# Side-chain swaps in an antibody Fv against RfaH

The binder covers a surface of the transcriptional antiterminator RfaH from Polynucleobacter that comprises one face of a helix, neighbouring loops and parts of strands, and is rich in arginine and lysine. All structures and binding effects here are model predictions, and experiments might show something different.

Target sequence: MNWYVIHTKPRQEFRAQENLQNQGFEVYLPTISKEVIRSKSLEAKPEPLFARYLFIQLDQLHSNWFPIRSTRGVHQMLRFGMNTDPVKVPNELLELIKEQAKSFGQTTQKIFESNEQVMIQEGPMKGLSGSFQEIQQQANGEMRAMVLIDLLGKLQKIQVPVATLSKLH

Starting Fv: VH: EVQLVESGGGLVQPGRSLRLSCAASGFTFSSYDMHWVRQVPGKGLEWVSGIDDDSGNTGYVKSVKGRFTISRDNAKNSLYLQMNSLRAEDTALYYCVKFPEYDDDDYGDDSWGQGTLVTVSS VL: DIQMTQSPSTLSASVGDRVTITCRASQSISDYLAWYQQKPGKAPKFLIYKADTLARGTPSRFSGSGDGTEFSLTISSLQPDDFATYYCLELLSERNTFGQGTKVEIK

Co-folded model of the target and the binder:
């Protein structure tokens, strides 16, 4: 059993997930929560962590791969070029994604709001902007933030000292 | 303002063909799934066919599959329904429809045309 | 194909009554369900999206609930403007299906 990548139609990540699950496939769509503060409560709205992508677990010998491409919400199975094998995702990477998605979903009242646009003011990532996810306290008492940045069209998660972040207007 | 304007309906004999057209304006047509829905006067609504934004996925109700073909021309902001081998039970008012997109920030917006009447009678 | 079954087919009620219409899917559609209202001679009017989310302009007396295979539309206090036919629609599969409709009539 290996994990592969599905490229979905725009704005149809959840539809693709549901249709693939209804066919008996095991799929994983990583999400983050966007928190909206109202006068007395927080409201969570799930959003795909990677827009237009989800993961599917398949066995080369036993799974029926044929109906995947024609599933509503699916654009294609991701490949590197024509006549190549589908891209495999290492299990360790997928478990890391699951752990980070779980951590993001537990984020509540922070100095920065979840998904707020921030800019990194110091360090090797200075000048990059991205969306704030959460704050973690380190063993030495230092506060570090998880920030999603867009590098070359792909979202990357980085951890930076909170003191290096500023809000974007 | 979103507008969907159907045309091409009329009176035809069984076994003949019609082509319905829908002219869309007021939104980015190429970004949305589009649909045909029909209604026999005094009866319920029936979804007939749908097509996604790039024509990669189409669907049909069982009673028209193999006889009707949905298509779109994104350069002309137009939706089409080619109806072949028409039967009396295809007689209905045909609507061009944009349903709400589930993951869009603009929840709950849909749009229906005024409908074009197709009558299949000997 | 996913079958959508509405119940009841016809419902008689008075102004002020609480009215509930049900819709059952033959297989799970998650929350990919919409509700429509239609009056004679008019195009359908969109009421509810994602099973429980009111469309822009839908009065607050309307509410939706359900997930999976069973869904309901409730009107908490029926108004004269609410006498109409109501349809559910599944939006998950490639073959979207309307329910057969429920006509709400004056008792």
């Amino acid at each position: 059993m290996n994990w592969y990548v599905i490229h979905t139609k725009p704005r149809q990540e959840f539809r693709a997930q549901e249709n693939l699950q209804n066919q008996g496939f095991e799929v994983y769509l990583p999400t983050i929560s966007k928190e909206v503060i109202r006068s007395k409560s927080l409201e969570a709205k799930p959003e795909p962590l990677f827009a237009r992508y989800l993961f599917i677990q398949l066995d080369q010998l036993h799974s029926n791969w044929f109906p995947i491409r024609s599933t509503r919400g699916v654009h294609q199975m991701l490949r590197f070029g024509m006549n190549t094998d589908p891209v495999k995702v290492p299990n360790e990477l997928l478990e890391l994604i699951k752990e980070q998605a779980k951590s993001f979903g537990q984020t509540t009242q922070k100095i920065f709001e979840s998904n707020e646009q921030v800019m990194i003011q110091e360090g090797p990532m200075k000048g990059l902007s991205g969306s704030f996810q959460e704050i973690q306290q380190q063993a030495n008492g230092e506060m570090r933030a998880m920030v999603l940045i867009d590098l070359l069209g792909k979202l990357q998660k980085i951890q930076v000292p909170v003191a290096t972040l500023s809000k974007l207007h | 303002e979103v507008q969907l304007v159907e045309s091409g309906g009329g009176l035809v004999q069984p076994g003949r063909s019609l082509r319905l057209s829908c002219a869309a304006s007021g939104f980015t047509f190429s970004s949305y799934d589009m649909h045909w829905v029909r209604q026999v006067p005094g009866k319920g609504l029936e979804w007939v066919s749908g097509i996604d934004d790039d024509s990669g996925n189409t669907g049909y109700v069982k009673s028209v599959k193999g006889r009707f073909t949905i298509s779109r021309d994104n350069a002309k902001n137009s939706l089409y329904l080619q109806m072949n081998s028409l039967r009396a039970e295809d007689t209905a008012l045909y609507y061009c429809v944009k349903f709400p997109e589930y993951d869009d920030d603009d929840y709950g917006d849909d749009s229906w045309g005024q409908g074009t009447l197709v009558t299949v009678s000997s | 194909d996913i079958q959508m079954t509405q119940s009841p087919s016809t419902l008689s009620a008075s102004v002020g009554d609480r009215v509930t219409i049900t819709c059952r899917a033959s297989q799970s559609i998650s929350d990919y369900l919409a509700w429509y209202q239609q009056k004679p001679g008019k195009a359908p009017k969109f009421l509810i999206y994602k099973a429980d989310t009111l469309a822009r302009g839908t009065p607050s007396r309307f509410s939706g609930s359900g997930d999976g295979t069973e869904f309901s539309l409730t009107i908490s206090s029926l108004q004269p403007d609410d006498f109409a036919t109501y349809y559910c629609l599944e939006l998950l599969s490639e073959r979207n299906t309307f329910g057969q409709g429920t006509k709400v009539e004056i008792k």

Binder residues are marked HC (heavy chain) or LC (light chain) and numbered sequentially along each chain, not by an antibody scheme. Unmarked residues belong to the target. Each round is built on and compared with the reference, the best design so far, which is initially the starting Fv.

## 1. HC D52H/D53G

Both CDR-H2 aspartates form salt bridges with K9, in a target loop. With histidine and glycine in their place, predicted affinity decreases. The variant has no reliable pose, but removing negative charge beside the lysine is a plausible cause.

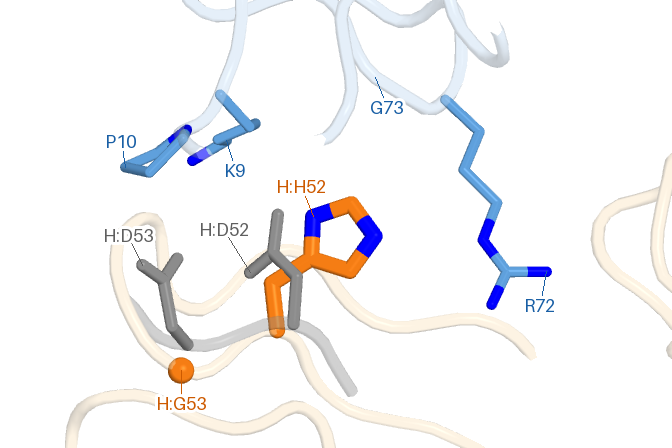
HC D52H/D53G laid onto the reference pose near K9, P10 and R72, with old side chains gray, new ones orange and target residues blue. Each close-up shows one of several predicted models, with close polar atoms joined by dashes; the description keeps to bonds found in a majority of the models.

## 2. HC D53F

Phenylalanine replaces HC D53, a salt-bridge partner of K9. The design ranks about level with the reference and is not kept. The ring lies against K9, P10 and H75, while the bridges from HC D54 to K9 and HC D33 to R72 disappear. New packing may offset the lost charge pairing.

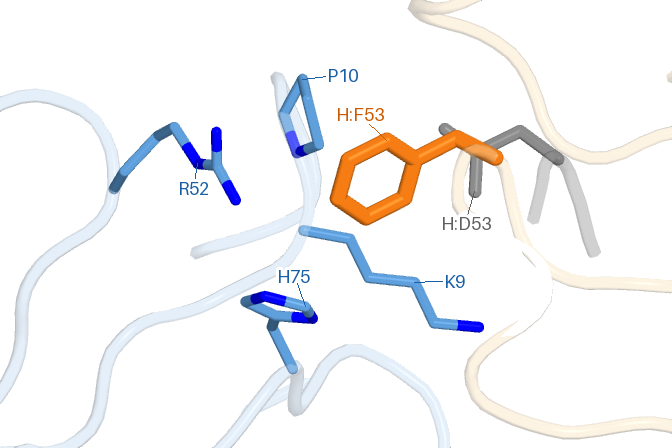
HC D53F with K9, P10 and H75.

## 3. HC D104T, LC N96K

HC D104 in CDR-H3 rests against R11, and LC N96 in CDR-L3 hydrogen-bonds to R72. The pair of swaps is expected to give a weaker binder. No dependable pose emerges. Both swaps make the binder more positive near arginines, which could be unfavorable, but their effects cannot be separated.

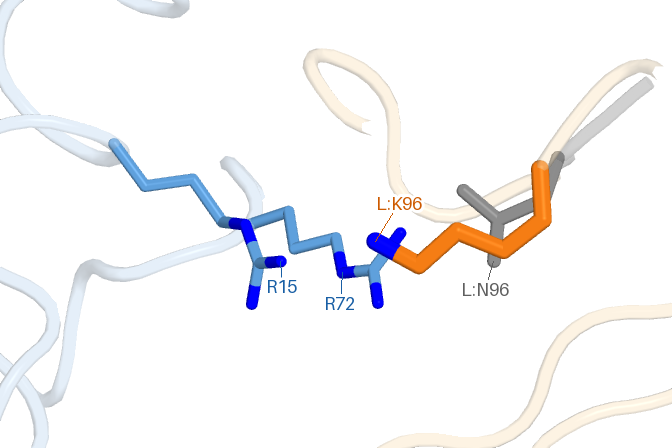
LC N96K laid onto the reference pose near R15 and R72.

## 4. HC S31D/D103E/Y107S, LC E94L

HC D103 packs against R11, and LC E94 only grazes S70 and R72. HC S31 and HC Y107 have no lasting target contact. The predicted effect is negative. The binding mode becomes uncertain, so contacts cannot show which swap is responsible.

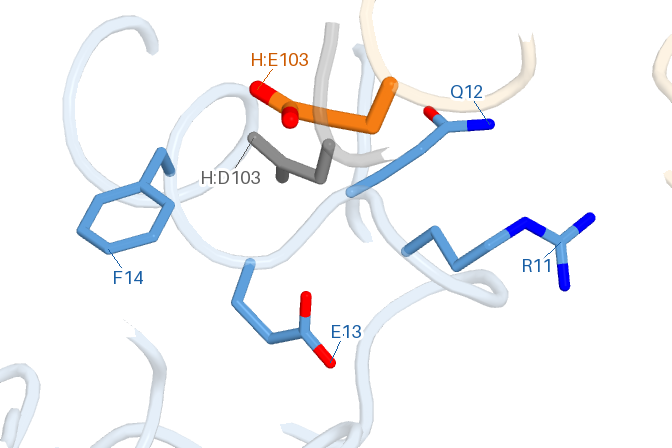
HC D103E with R11, Q12, E13 and F14.

## 5. HC N57W

HC N57 in CDR-H2 makes only glancing contact with the loop of S70, T71 and R72. With tryptophan here, predicted affinity increases greatly, and the variant becomes the reference.

The indole packs against R72. LC E94 also gains contacts with N19 and the R72 backbone, although HC D33 loses its bridge to R72. A broad aromatic ring suits arginine's flat, charged end and aliphatic stem, which probably explains the gain.

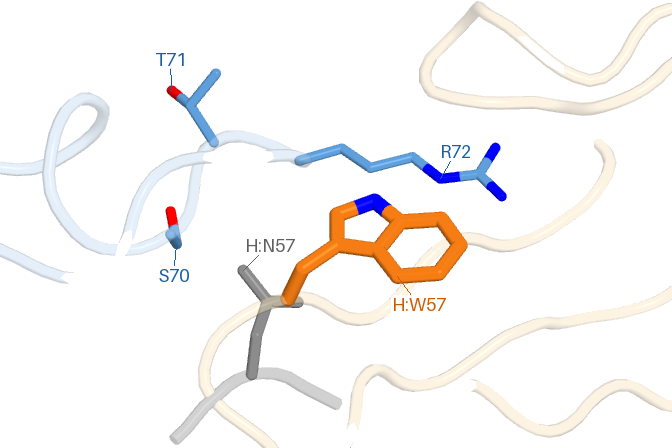
HC N57W with S70, T71 and R72.

## 6. HC D54H, LC Y32K/D52G/L92W

HC D54 pairs with K9, and LC D52 in CDR-L2 pairs with R38. LC Y32 packs against helix residue R15, and LC L92 against both R15 and E18. The variant is predicted to bind far more weakly and cannot be placed with confidence. Lost acids, a lysine near R15 and added bulk at the helix could all contribute.

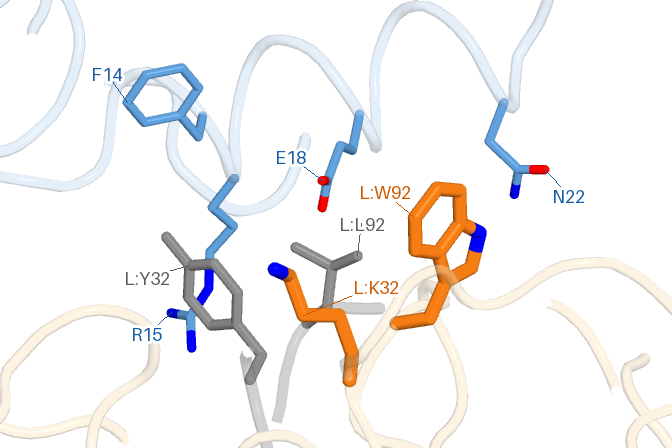
LC L92W and LC Y32K with F14, R15, E18 and N22.

## 7. HC D52E/Y102G, LC S93R/N96S

HC D52 bridges to K9, and HC Y102 brushes R11. LC N96 and the backbone of LC S93 hydrogen-bond to R72. This combination ranks lower.

Each new residue keeps its predecessor's contacts, but LC E94 loses its hold on N19 and HC D104 its salt bridge with R11. These indirect changes do not point to any one swap.

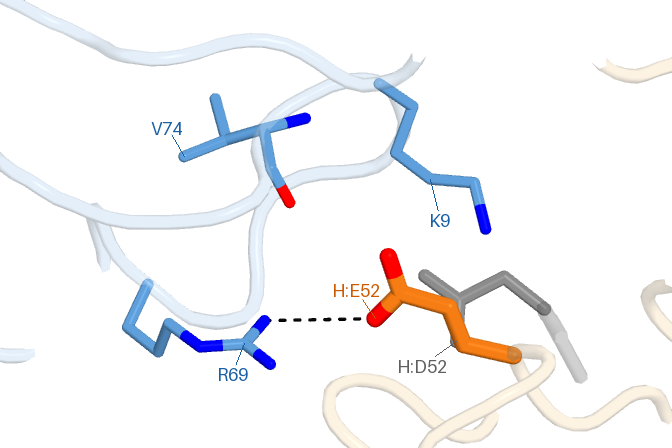
HC D52E with K9, R69 and V74.

## 8. HC D53W/G56H/W57N/Y102Q

HC D53 pairs with K9 and HC W57 packs against R72, while HC G56 skims R69 and S70 and HC Y102 skims R11. Predicted affinity decreases sharply. There is no trustworthy pose, but given round 5, losing the tryptophan at HC 57 probably accounts for part of the drop.

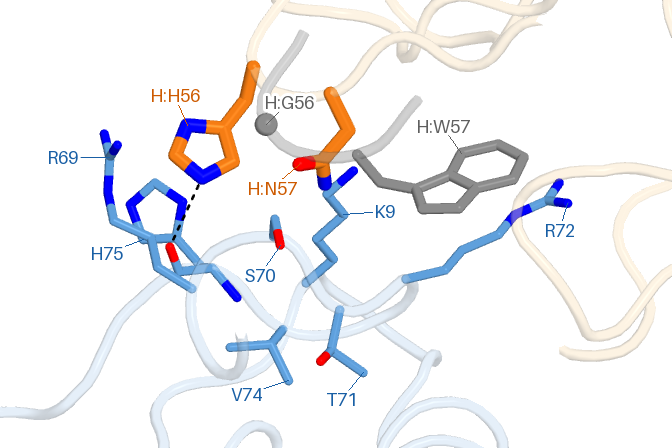
HC W57N and HC G56H with K9, R69, S70, T71 and R72.

## 9. LC D52Y

LC D52 packs against strand residue R38 and forms a salt bridge with it. Tyrosine leaves predicted affinity essentially unchanged, so the reference stays. The ring still lies against R38, perhaps compensating for the missing charge. The bridge between HC D104 and R11 is also lost, at no evident cost.

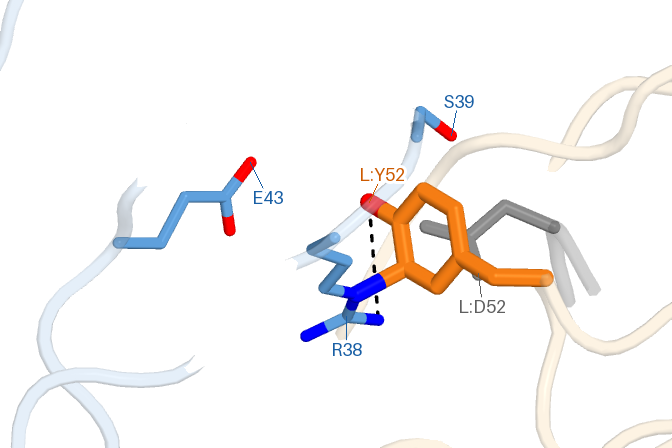
LC D52Y with R38, S39 and E43.

## 10. LC L92R

LC L92 lies against R15 and E18, and its backbone hydrogen-bonds to N19. The arginine variant is expected to be a weaker binder. It keeps the backbone bond and gains a salt bridge with E18, but no longer packs against R15. Positive charge so near R15 may cost more than the new bridge returns.

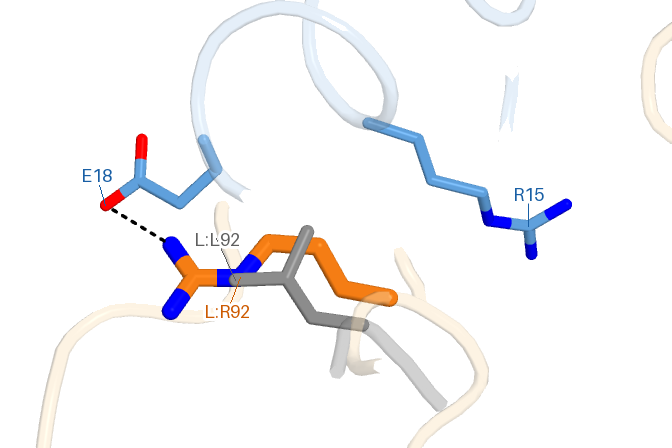
LC L92R with R15 and E18.

## 11. LC S28Y

LC S28 in CDR-L1 is in marginal contact with E18. The predicted effect of tyrosine is neutral, and the swap is not kept. The ring finds no steady partner, suggesting that bulk at this edge adds little.

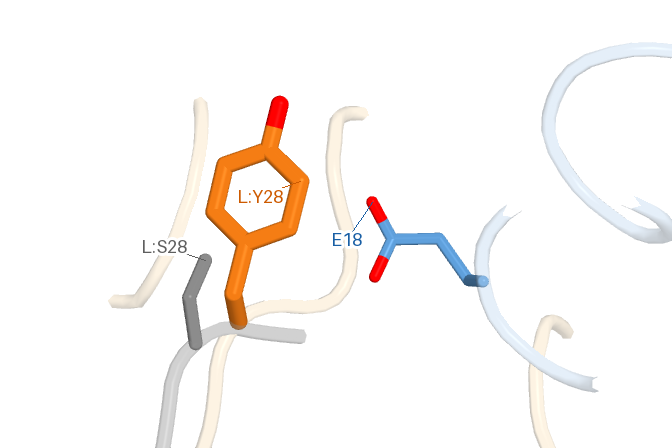
LC S28Y with E18.

## 12. LC L91D

LC L91 hydrogen-bonds to R15 through its backbone. The aspartate variant ranks about the same and is set aside. It retains that bond and adds salt bridges with R15 and R72, while LC E94 loses its backbone bond to N19. The cost of stripping water from a carboxylate may cancel the gain.

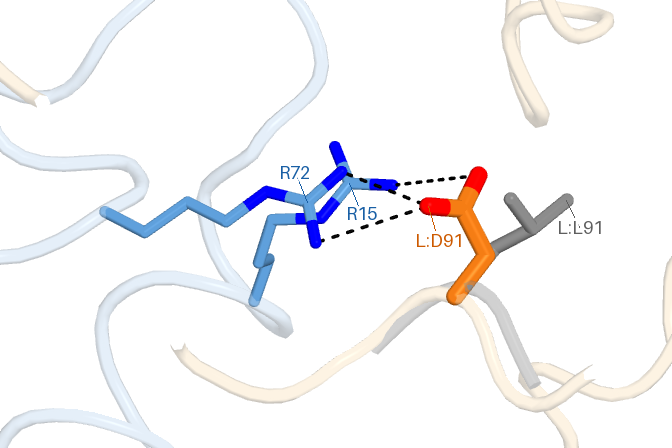
LC L91D with R15 and R72.

## 13. HC Y102Q, LC D52Y

HC Y102 scarcely reaches R11, and LC D52 bridges to R38. Together, the swaps are predicted to make the Fv bind more tightly, and both enter the reference.

LC Y52 packs against R38, and HC Q102 remains peripheral. Because LC D52Y alone is neutral in round 9, the gain seems to require HC Y102Q, alone or in combination. The contacts do not reveal why.

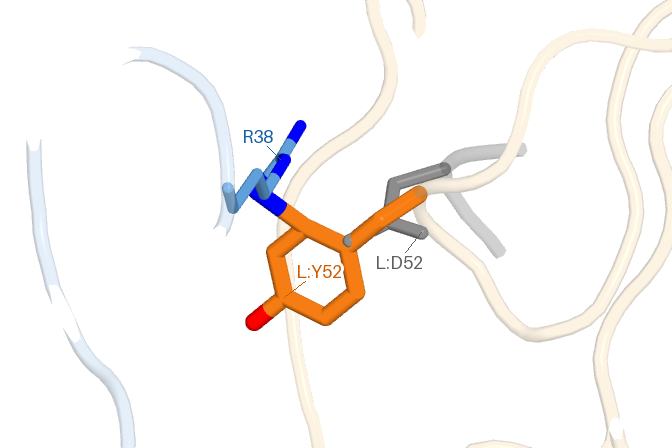
LC D52Y with R38.

## 14. HC Q102N, LC S93L/E94D/R95P

HC Q102 lightly touches R11. In CDR-L3, the LC S93 backbone bonds to R72, LC E94 contacts N19 and the R72 backbone, and LC R95 has no steady partner. The predicted effect is positive, and all these swaps are carried forward.

The backbone bonds to R72 and N19 persist, and LC D94 now packs against R72. Proline may stiffen the loop, and removing an arginine may suit this basic surface, but no swap is tested alone.

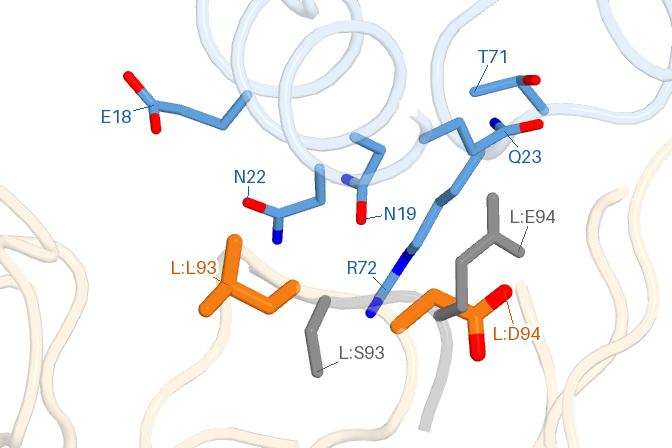
LC E94D and LC S93L with E18, N19, N22 and R72.

## 15. LC T53D/L92W

LC T53 in CDR-L2 makes no persistent contact, whereas LC L92 sits against R15 and E18. The variant ranks much lower.

LC D53 only just reaches R38. The tryptophan extends its packing to F14, but HC D103 no longer packs against R11, nor LC D94 against R72. The larger ring may displace neighbouring loops, although LC T53D could share responsibility.

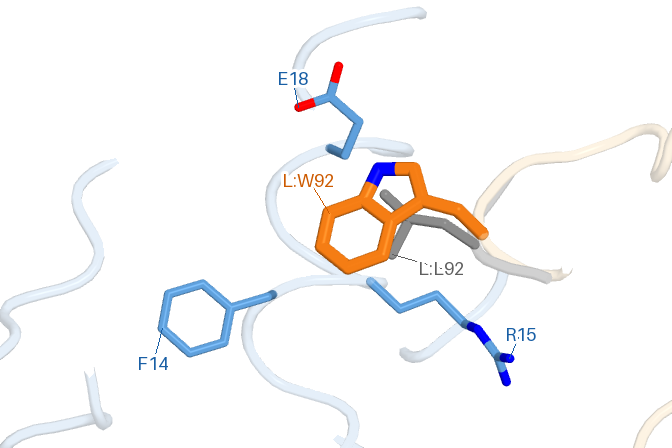
LC L92W with F14, R15 and E18.

## 16. HC W57N, LC Y52D

These swaps restore starting residues where HC W57 covers T71 and R72 and LC Y52 meets R38. The result is expected to be a much weaker binder.

HC N57 touches R72 and bonds to the S70 backbone, and salt bridges return from LC D52 to R38 and HC D33 to R72. Rounds 5 and 9 suggest that the missing indole is the main loss, and these polar contacts do not make up for it.

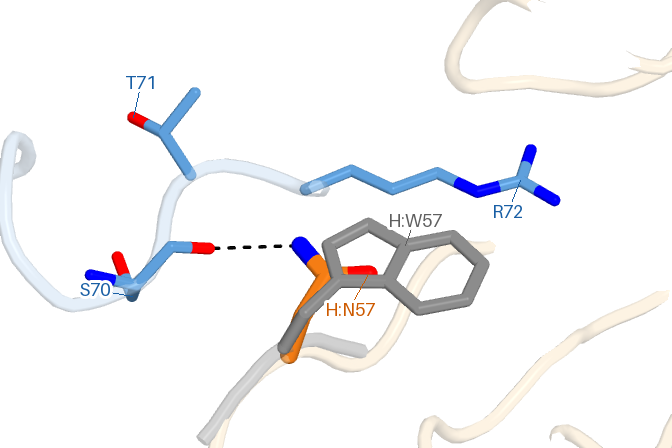
HC W57N with S70, T71 and R72.

## 17. HC D33Y, LC Y52D/L92M/L93R

HC D33 in CDR-H1 grazes R15 and R72. LC Y52 packs against R38, LC L92 against R15 and E18, and the LC L93 backbone bonds to R72. Predicted affinity decreases steeply.

HC Y33 bonds to Q12, LC M92 keeps the leucine's contacts, and LC R93 engages E18 and N22. However, LC D52 hardly reaches R38, and LC D94 stops packing against R72. The contacts leave so large a drop unexplained.

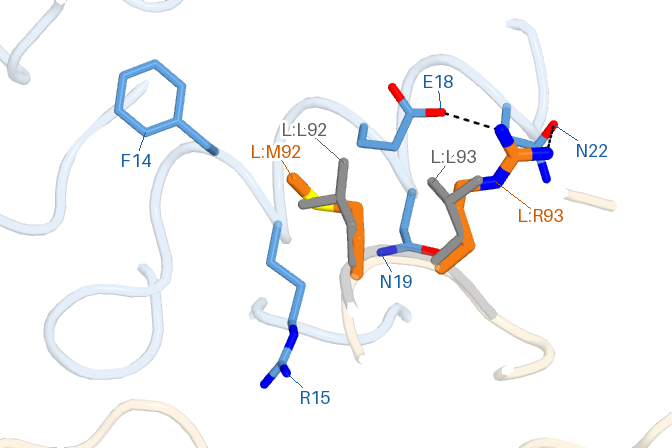
LC L92M and LC L93R with R15, E18, N19 and N22.

## The final design and what the target favors

The best design comes from round 14 and carries HC N57W/Y102N and LC D52Y/S93L/E94D/R95P. It ranks far higher than the starting Fv, and its interface is predicted with confidence.

Final Fv: VH: EVQLVESGGGLVQPGRSLRLSCAASGFTFSSYDMHWVRQVPGKGLEWVSGIDDDSGWTGYVKSVKGRFTISRDNAKNSLYLQMNSLRAEDTALYYCVKFPENDDDDYGDDSWGQGTLVTVSS VL: DIQMTQSPSTLSASVGDRVTITCRASQSISDYLAWYQQKPGKAPKFLIYKAYTLARGTPSRFSGSGDGTEFSLTISSLQPDDFATYYCLELLLDPNTFGQGTKVEIK

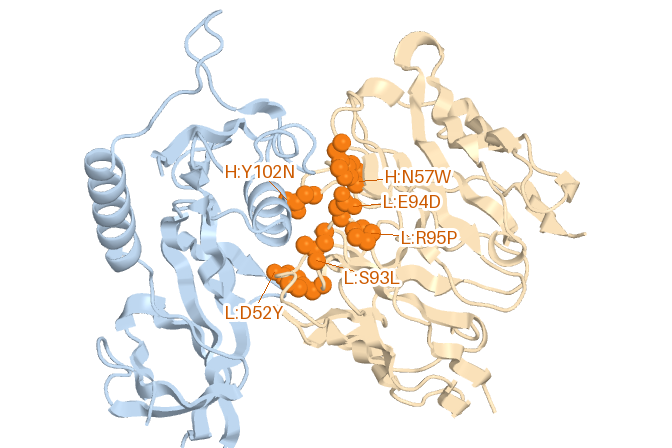
The final complex, with the target pale blue, the binder pale orange and side chains that differ from the start as orange spheres.

Most clearly, the predictions favor tryptophan at HC 57, lying over T71 and R72. Acidic residues meet the surrounding positive charges: HC D52, D53 and D54 at K9, HC D103 at R11, LC D31 at R38, and framework residue LC D67 at K45. An aromatic ring can stand in for an acid at HC 53 or LC 52.

CDR-L3 holds R15, N19 and R72 largely through backbone hydrogen bonds, supported by leucine at LC 92 and asparagine at LC 96. The favored loop has leucine, aspartate and proline at LC 93 to 95, supported only as a group. A small amide side chain at HC 102 accompanies the later gains.

The predictions disfavor losing HC W57, stripping several acids from around K9, and placing arginine at LC 92. Every variant that introduces lysine or arginine, or tryptophan at LC 92, ranks lower, although most carry other swaps too. Extra salt bridges alone are a poor guide on this surface, since they also appear in designs whose predicted affinity is unchanged or reduced.